# Side-chain changes in a minibinder against a bacterial Rho guanine nucleotide exchange factor

A tyrosine on a β-strand, met by two binder helices at once, marks the site on this bacterial Rho guanine nucleotide exchange factor. The binder is a 64-residue, three-helix protein. All structures and binding outcomes here are predicted, and none is measured.

Target sequence: MKEDYAITIRGRQVYEDEDQGEICLSALGTYREKDGTRFILYKEYDEDNASAYRTALLKVEPGMVTMSRSGSPTRLILEKGRRHLCLYDTGLGSLTVGIYTSQLDVDLNETGGTLEIAYTLDVDSNLSSQNLLHVEVTPVPEPPEL

Starting binder: MTNKEFAEKLKKILIPKMPPELAEKVSKIFASYVDDDEDYKEIIRILNRFLYYDLVFGQKGFFN

This is the structural model for those sequences.
């Protein structure tokens, strides 16, 4: 599968009124559309083993983004105006993660664009963080033919 | 659930999910804390941050 898009993901979290800083991930990946749904795929490589990776998927539908990873049953559902529960189960116990999405702005077309999501995240109904996720999808220029 | 109980629950669930080097680093940090409510709140904050990384970014860059 050709990785002809640059994908930048920025997350900013505020927890108990304190800014926890920004996380930025950049990757090459795949961007495609099927039946009105857009898919953003990229590899997450193990820091200690460049041959080991998970494939991350952002599934973008009207008013909803689902985040998932290969080999994991965990799904993060970001649906504007709705609270979703995500079960985080490790076999040694589980946490119920509550997600409420207040802003979901999609500006994606056939050549990419942006996605901006504001949501709150709570754990077992305790303490909530405020989170902003910004995704940029940009085609990578085709290199000169060699 | 007290902050102590919640912090201990998070430790039980989240530390085993960490890469070994990160788990050791985090456990050393927590071993330096005393048994009071402010230290449990800080443990919860750190472990909540890891959960956020794992859910959203696949653990990449947790301490960078």
């Amino acid at each position: 599968m050709k990785e002809d898009y640059a994908i930048t993901i920025r997350g900013r979290q505020v927890y108990e009124d304190e800014d926890q800083g920004e996380i930025c991930l950049s990757a090459l990946g795949t961007y495609r559309e099927k039946d009105g749904t857009r898919f953003i795929l990229y590899k997450e490589y193990d820091e200690d083993n460049a041959s080991a990776y998970r494939t991350a998927l952002l599934k973008v539908e009207p008013g909803m983004v689902t985040m998932s990873r290969s080999g994991s049953p965990t799904r993060l559902i970001l649906e504007k105006g709705r609270r979703h529960l995500c079960l985080y189960d490790t076999g040694l116990g589980s946490l119920t993660v509550g997600i409420y999405t207040s802003q979901l702005d999609v500006d994606l077309n056939e050549t990419g664009g942006t996605l901006e999501i504001a949501y709150t995240l709570d754990v077992d109904s305790n303490l909530s963080s405020q989170n902003l996720l910004h995704v940029e999808v940009t085609p990578v220029p085709e290199p000169p033919e060699l | 659930m007290t902050n102590k109980e919640f912090a201990e629950k998070l430790k039980k669930i989240l530390i085993p999910k960490m890469p070994p080097e990160l788990a050791e680093k985090v456990s050393k940090i927590f071993a330096s804390y005393v048994d009071d409510d402010e230290d449990y709140k800080e443990i919860i904050r750190i472990l909540n941050r890891f959960l956020y990384y794992d859910l959203v970014f696949g653990q990449k860059g947790f301490f960078n």

That tyrosine is target Tyr88. Binder helix 1 lies along the target stretch from Tyr88 to Leu95, while helix 3 crosses the strands bearing target Gln13, Ile23 and Arg69. Each variant is made from, and compared with, the baseline, meaning the best design so far.

(1) Changing leucine 10 to isoleucine, lysine 17 to glutamate, phenylalanine 50 to tyrosine and lysine 60 to arginine is predicted to weaken binding greatly. In helix 1, position 17 keeps target Thr90 but loses target Tyr88, and binder Ile13 stops resting against both, although new hydrogen bonds form nearby. Looser seating around the tyrosine may be responsible, but no single change is isolated.

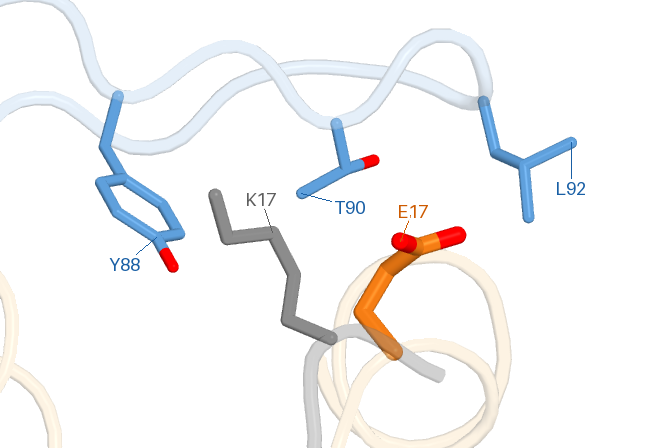
Lysine 17 to glutamate, with the old side chain gray, the new one orange, and target Tyr88, Thr90 and Leu92 blue. Here and below, any dashes link polar atoms that lie close in one sampled model; a bond that most other predictions lack is treated as absent in the text.

(2) With asparagine 48 to isoleucine, arginine 49 to tyrosine, tyrosine 52 to tryptophan and glycine 61 to aspartate, the variant is predicted to bind better. On helix 3, Trp52 retains target Gln13 and Ile23, adds target Gly11, Arg12 and Leu121, and hydrogen-bonds to target Tyr119 and Asn131. Its broad indole plausibly fills the room left by a strand glycine. Binder Ile48 gains target Val123, while position 49 gives up its hydrogen bonds. All four changes enter the baseline and share the credit.

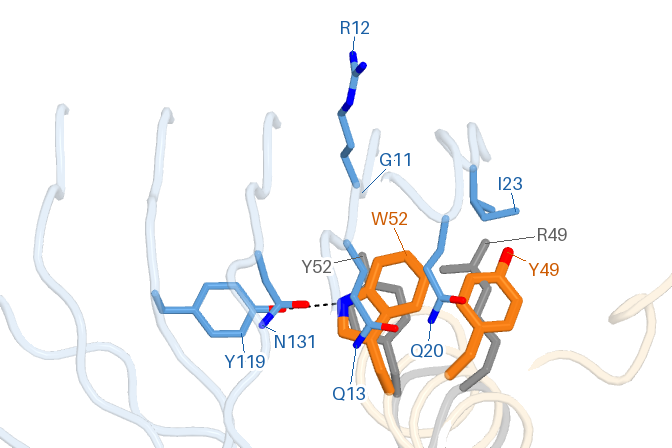
Tyrosine 52 to tryptophan and arginine 49 to tyrosine, near target Gly11, Gln13, Gln20 and Tyr119.

(3) Lysine 9 to leucine, arginine 45 to lysine, phenylalanine 57 to leucine and aspartate 61 to proline together sharply weaken predicted binding. At the end of helix 3, Phe57 spans target Ile9, Gly11, Ile23 and Leu25, of which leucine reaches only Ile23. The salt bridge from binder Lys9 to target Asp124 also disappears. Either loss could matter.

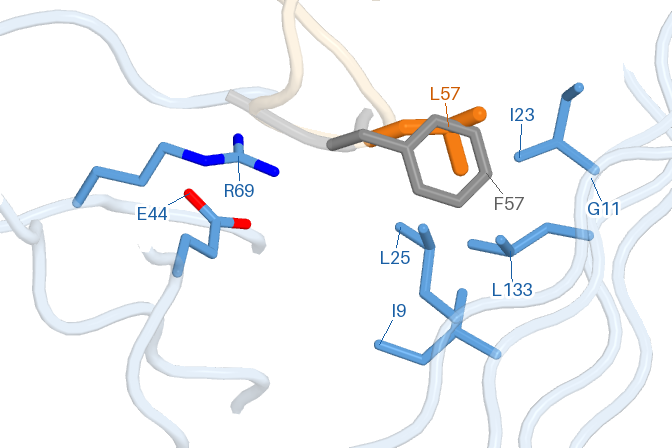
Phenylalanine 57 to leucine, with target Ile9, Gly11, Ile23 and Leu25.

(4) A variant carrying lysine 17 to glutamine, leucine 55 to alanine, phenylalanine 57 to tyrosine and glutamine 59 to aspartate is predicted to bind far worse. Binder Ala55 keeps the backbone hydrogen bond to target Arg69 but lacks leucine's reach to target Tyr88 and Val97. Binder Tyr57 loses target Ile9 and Gly11, and binder Asp59 approaches the like-charged target Glu47. The binder shifts, perhaps for want of a hydrophobic anchor.

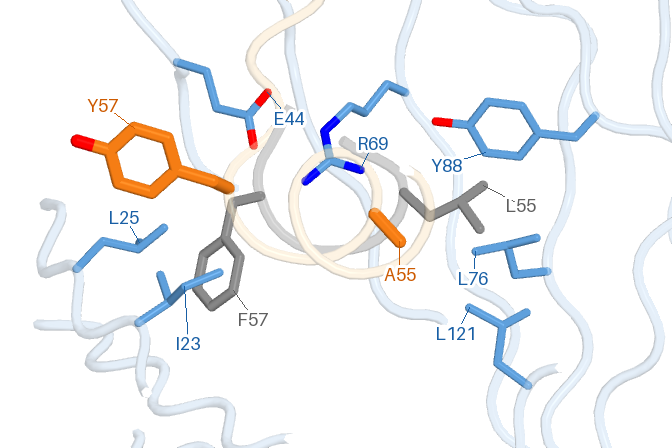
Phenylalanine 57 to tyrosine and leucine 55 to alanine, with target Ile23, Leu25, Arg69 and Tyr88.

(5) Pairing tyrosine 53 to leucine with aspartate 54 to methionine is predicted to weaken binding severely. Binder Leu53 still meets target Ile23, but Met54 beside it loses aspartate's hydrogen bond to target Tyr88. The binder moves, and helix 1 lets go of target Val123, Asp124 and Asn126. The missing hydrogen bond seems the likelier cause.

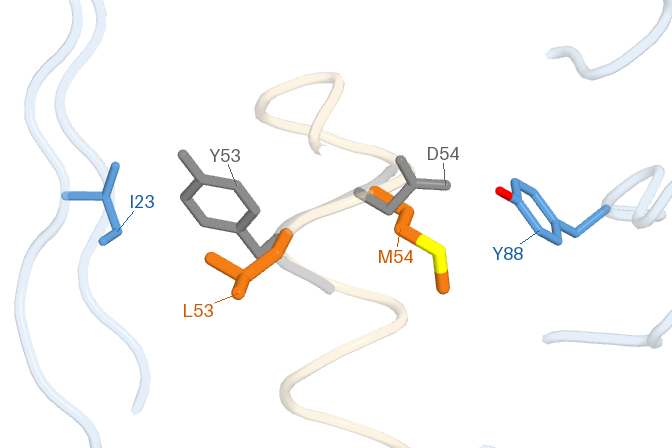
Aspartate 54 to methionine and tyrosine 53 to leucine, beside target Ile23 and Tyr88.

(6) Leucine 10 to methionine with arginine 45 to methionine gives much weaker predicted binding. Both methionines keep the old neighbours and add contacts, but position 45 loses its hydrogen bond to target Gln20. Helix 1 also loses its salt bridge, and its Ile13 parts from target Leu95. The gains apparently do not compensate.

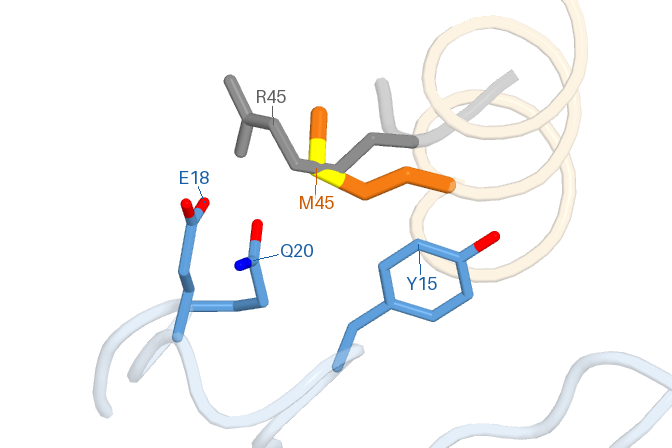
Arginine 45 to methionine, with target Tyr15, Glu18 and Gln20.

(7) Changing lysine 17 to glutamate and aspartate 54 to histidine is predicted to strengthen binding. Binder Lys17 sits near the like-charged target Arg54; glutamate removes that pairing and settles against target Tyr88 and Thr90. Binder His54 preserves the hydrogen bond to target Tyr88 while offering it a ring. Both changes join the baseline. Because Glu17 also appears in variant 1, any benefit from it may depend on its companions.

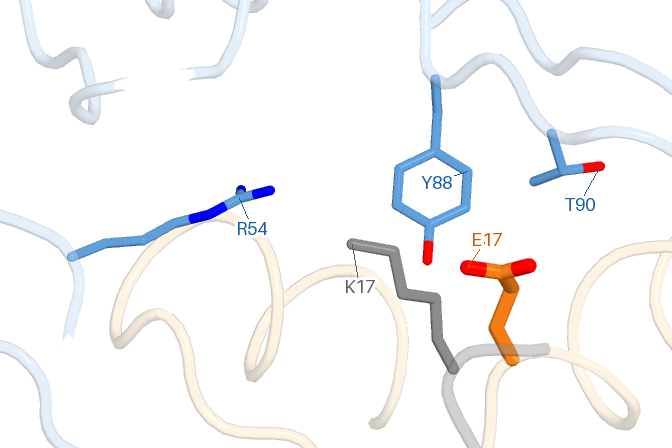
Lysine 17 to glutamate, with target Arg54, Tyr88 and Thr90.

(8) With phenylalanine 6 to arginine and isoleucine 13 to valine, the design is predicted to bind much worse. Binder Phe6 covers target Val123, Asn126 and Leu127, whereas arginine only grazes target Asp124. The shorter binder Val13 scarcely reaches target Gly93, Ser94 and Leu95. Helix 1 thus appears to lose two nonpolar supports at once.

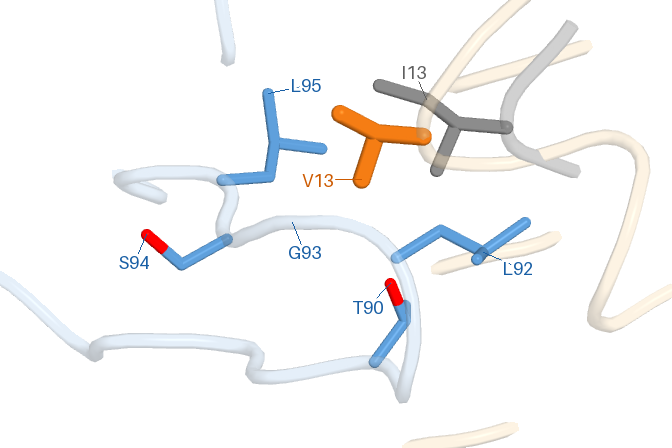
Isoleucine 13 to valine, beside target Gly93, Ser94 and Leu95.

(9) Lysine 12 to threonine, tyrosine 53 to leucine, phenylalanine 57 to tyrosine and aspartate 61 to glutamine leave predicted binding essentially unchanged. Binder Tyr57 keeps all of phenylalanine's partners and adds target Leu133, and binder Gln61 hydrogen-bonds to target Glu47, while helix 1 sheds some contact. The baseline stays, but the result suggests that Tyr57 and Leu53 do not by themselves explain variants 4 and 5.

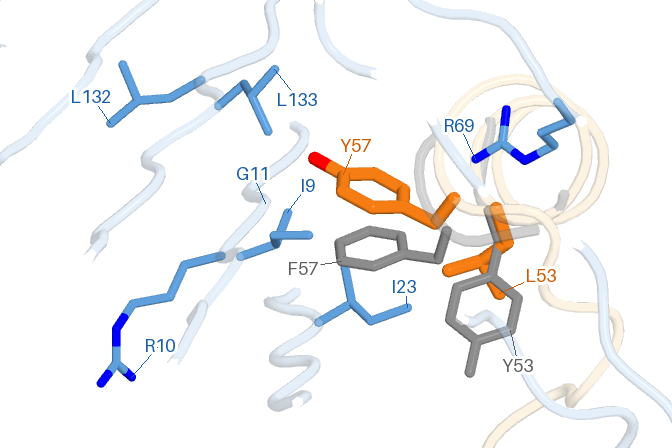
Phenylalanine 57 to tyrosine and tyrosine 53 to leucine, with target Ile9, Gly11, Ile23 and Leu133.

(10) Isoleucine 13 to threonine plus glutamine 59 to lysine is predicted to weaken binding greatly. Binder Thr13 holds target Leu95 but loses target Gly93 and Ser94. In the binder's tail, Lys59 lacks glutamine's hydrogen bond to the backbone of target Tyr45. This pair alone cannot separate the two effects.

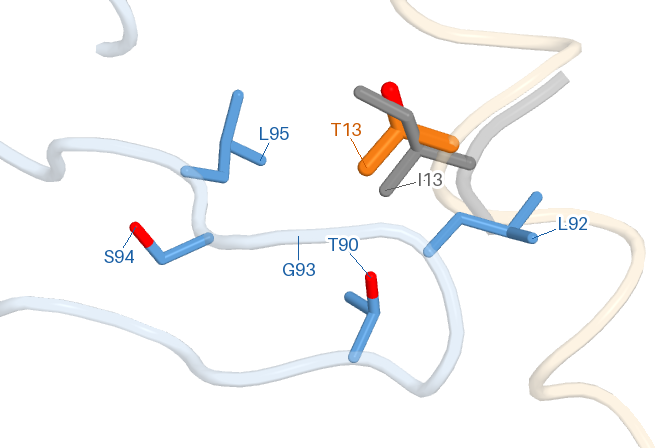
Isoleucine 13 to threonine, with target Gly93, Ser94 and Leu95.

(11) The combination of phenylalanine 6 to arginine, leucine 14 to serine, glutamate 17 to arginine and tyrosine 53 to aspartate is predicted to bind far worse. The binder cannot be placed reliably, so its new contacts are unknown. Polar or charged groups replace side chains that cover target Val123, Leu95 and Ile23, which probably removes too much hydrophobic surface.

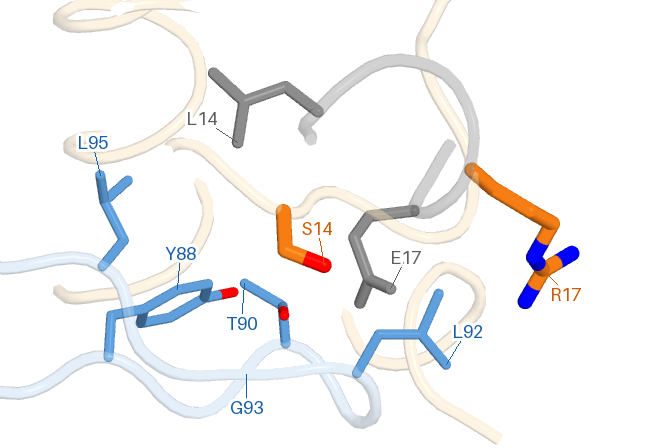
Glutamate 17 to arginine and leucine 14 to serine, with target Tyr88, Thr90 and Leu95.

(12) After glutamate 24 to lysine and tyrosine 53 to alanine, the variant is predicted to bind about as well as the baseline, which is retained. Position 24, on helix 2, makes no lasting target contact in either form. Binder Ala53 only brushes target Ile23, so the tyrosine ring there seems dispensable.

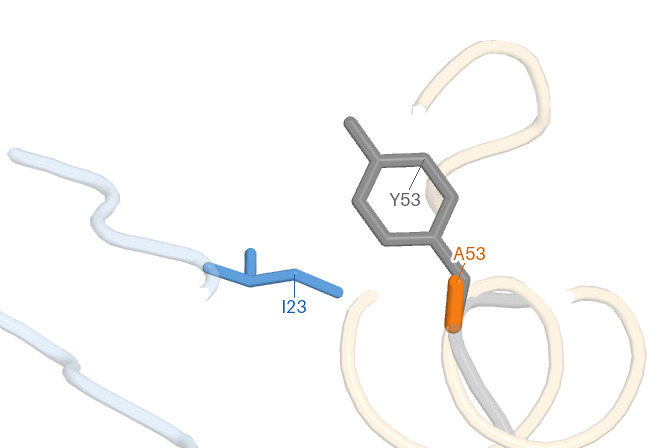
Tyrosine 53 to alanine, beside target Ile23.

(13) Isoleucine 13 to threonine with glutamate 21 to lysine has little effect on predicted binding and is not kept. Here binder Thr13 retains target Gly93, Ser94 and Leu95, and position 21 on helix 2 stays out of the interface. Threonine, branched like isoleucine, can evidently fit, which points to Lys59 or the particular pairing as the problem in variant 10.

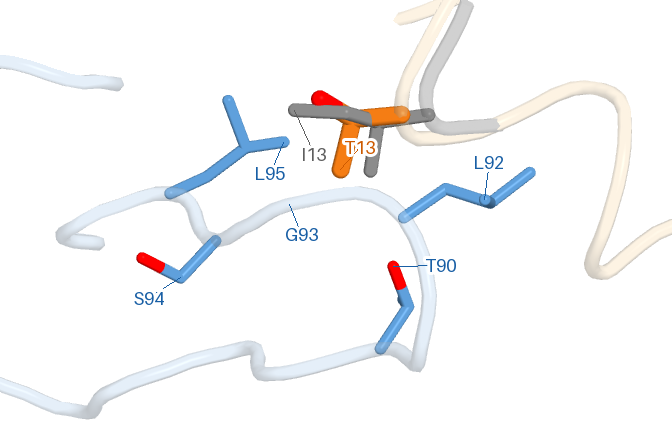
Isoleucine 13 to threonine, with target Thr90 and Leu92 through Leu95.

(14) Changing lysine 9 to methionine, lysine 12 to leucine, tyrosine 49 to phenylalanine and lysine 60 to glutamate is predicted to weaken binding sharply. Binder Phe49 keeps target Gln20 and adds target Ile23, and positions 12 and 60 remain peripheral. Uncharged Met9, however, cannot form the salt bridge to target Asp124. That loss recurs from variants 3, 5 and 6 and is a plausible cause, though binder Leu51 also leaves target Val123.

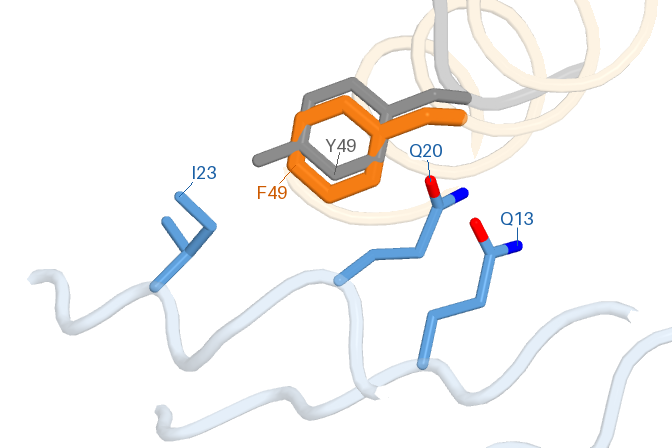
Tyrosine 49 to phenylalanine, with target Gln13, Gln20 and Ile23.

(15) A variant with lysine 12 to isoleucine and valine 56 to isoleucine is predicted to bind worse. Position 12 still only skims target Leu92, and position 56 keeps its backbone hydrogen bond to target Arg69, so the local contacts do not explain the result. Elsewhere, binder Glu17 and Gln59 lose target Tyr88 and Tyr45, respectively.

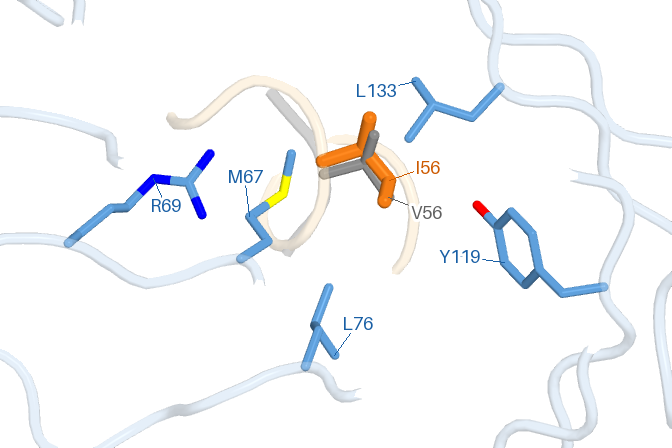
Valine 56 to isoleucine, with target Met67, Arg69 and Tyr119.

(16) Isoleucine 44 to valine and tyrosine 49 to histidine are together predicted to weaken binding. On helix 3, the shorter Val44 no longer reaches target Leu127, and His49 trades contact with target Gln20 for a hydrogen bond to target Gln13. The new bond apparently does not repay the lost packing.

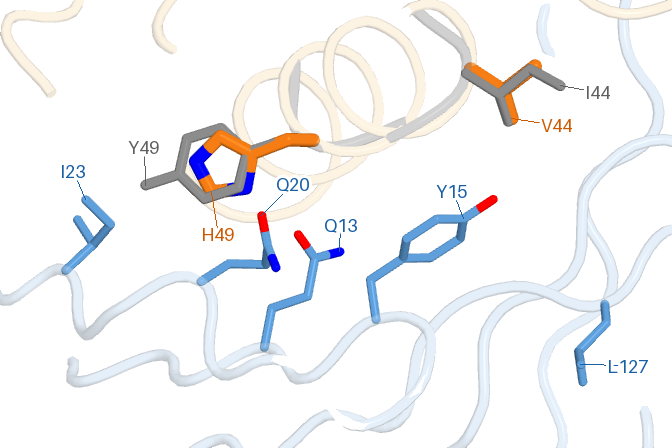
Tyrosine 49 to histidine and isoleucine 44 to valine, with target Gln13, Gln20 and Leu127.

The best design overall is variant 7, which includes the changes of variant 2 and is predicted to bind far better than the start, with a confidently modelled interface. Its new residues are Glu17, Ile48, Tyr49, Trp52, His54 and Asp61.

Final binder: MTNKEFAEKLKKILIPEMPPELAEKVSKIFASYVDDDEDYKEIIRILIYFLWYHLVFGQKDFFN

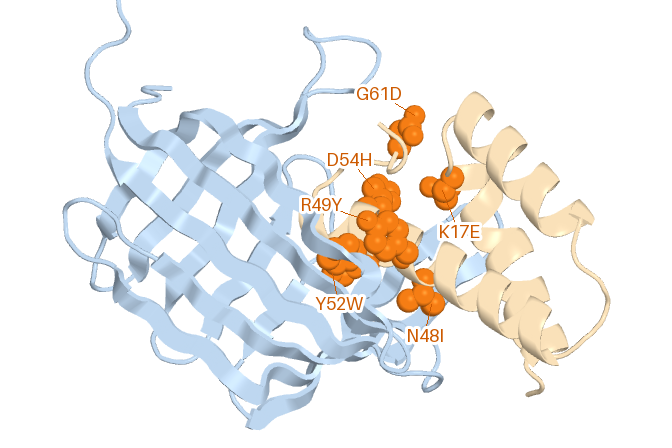
The final complex, with the target pale blue, the binder pale orange and side chains that differ from the start as orange spheres.

The predictions favor a binder whose helix 3 lays large side chains across the target strands, although every variant combines changes and the roles of single positions are inferred. The preferred set is tryptophan at 52, phenylalanine or tyrosine at 57, leucine at 55, isoleucine at 44 and 48, and tyrosine at 49. Helix 1 adds nonpolar cover through Phe6, Leu10, Ile13 and Leu14, with threonine sometimes tolerated at 13.

Around this core, the predictions favor a hydrogen-bonding partner for target Tyr88 at binder position 54, best seen as histidine accompanied by Glu17. They also favor binder Lys9 against target Asp124, binder Arg45 against target Gln20, and glutamine at binder position 59. Binder positions 21, 24 and 53 appear permissive. The changes to avoid are those that shrink the anchors at 55 and 57, put charge at 6, remove the charge at 9, or leave position 54 unable to hydrogen-bond to the target's tyrosine.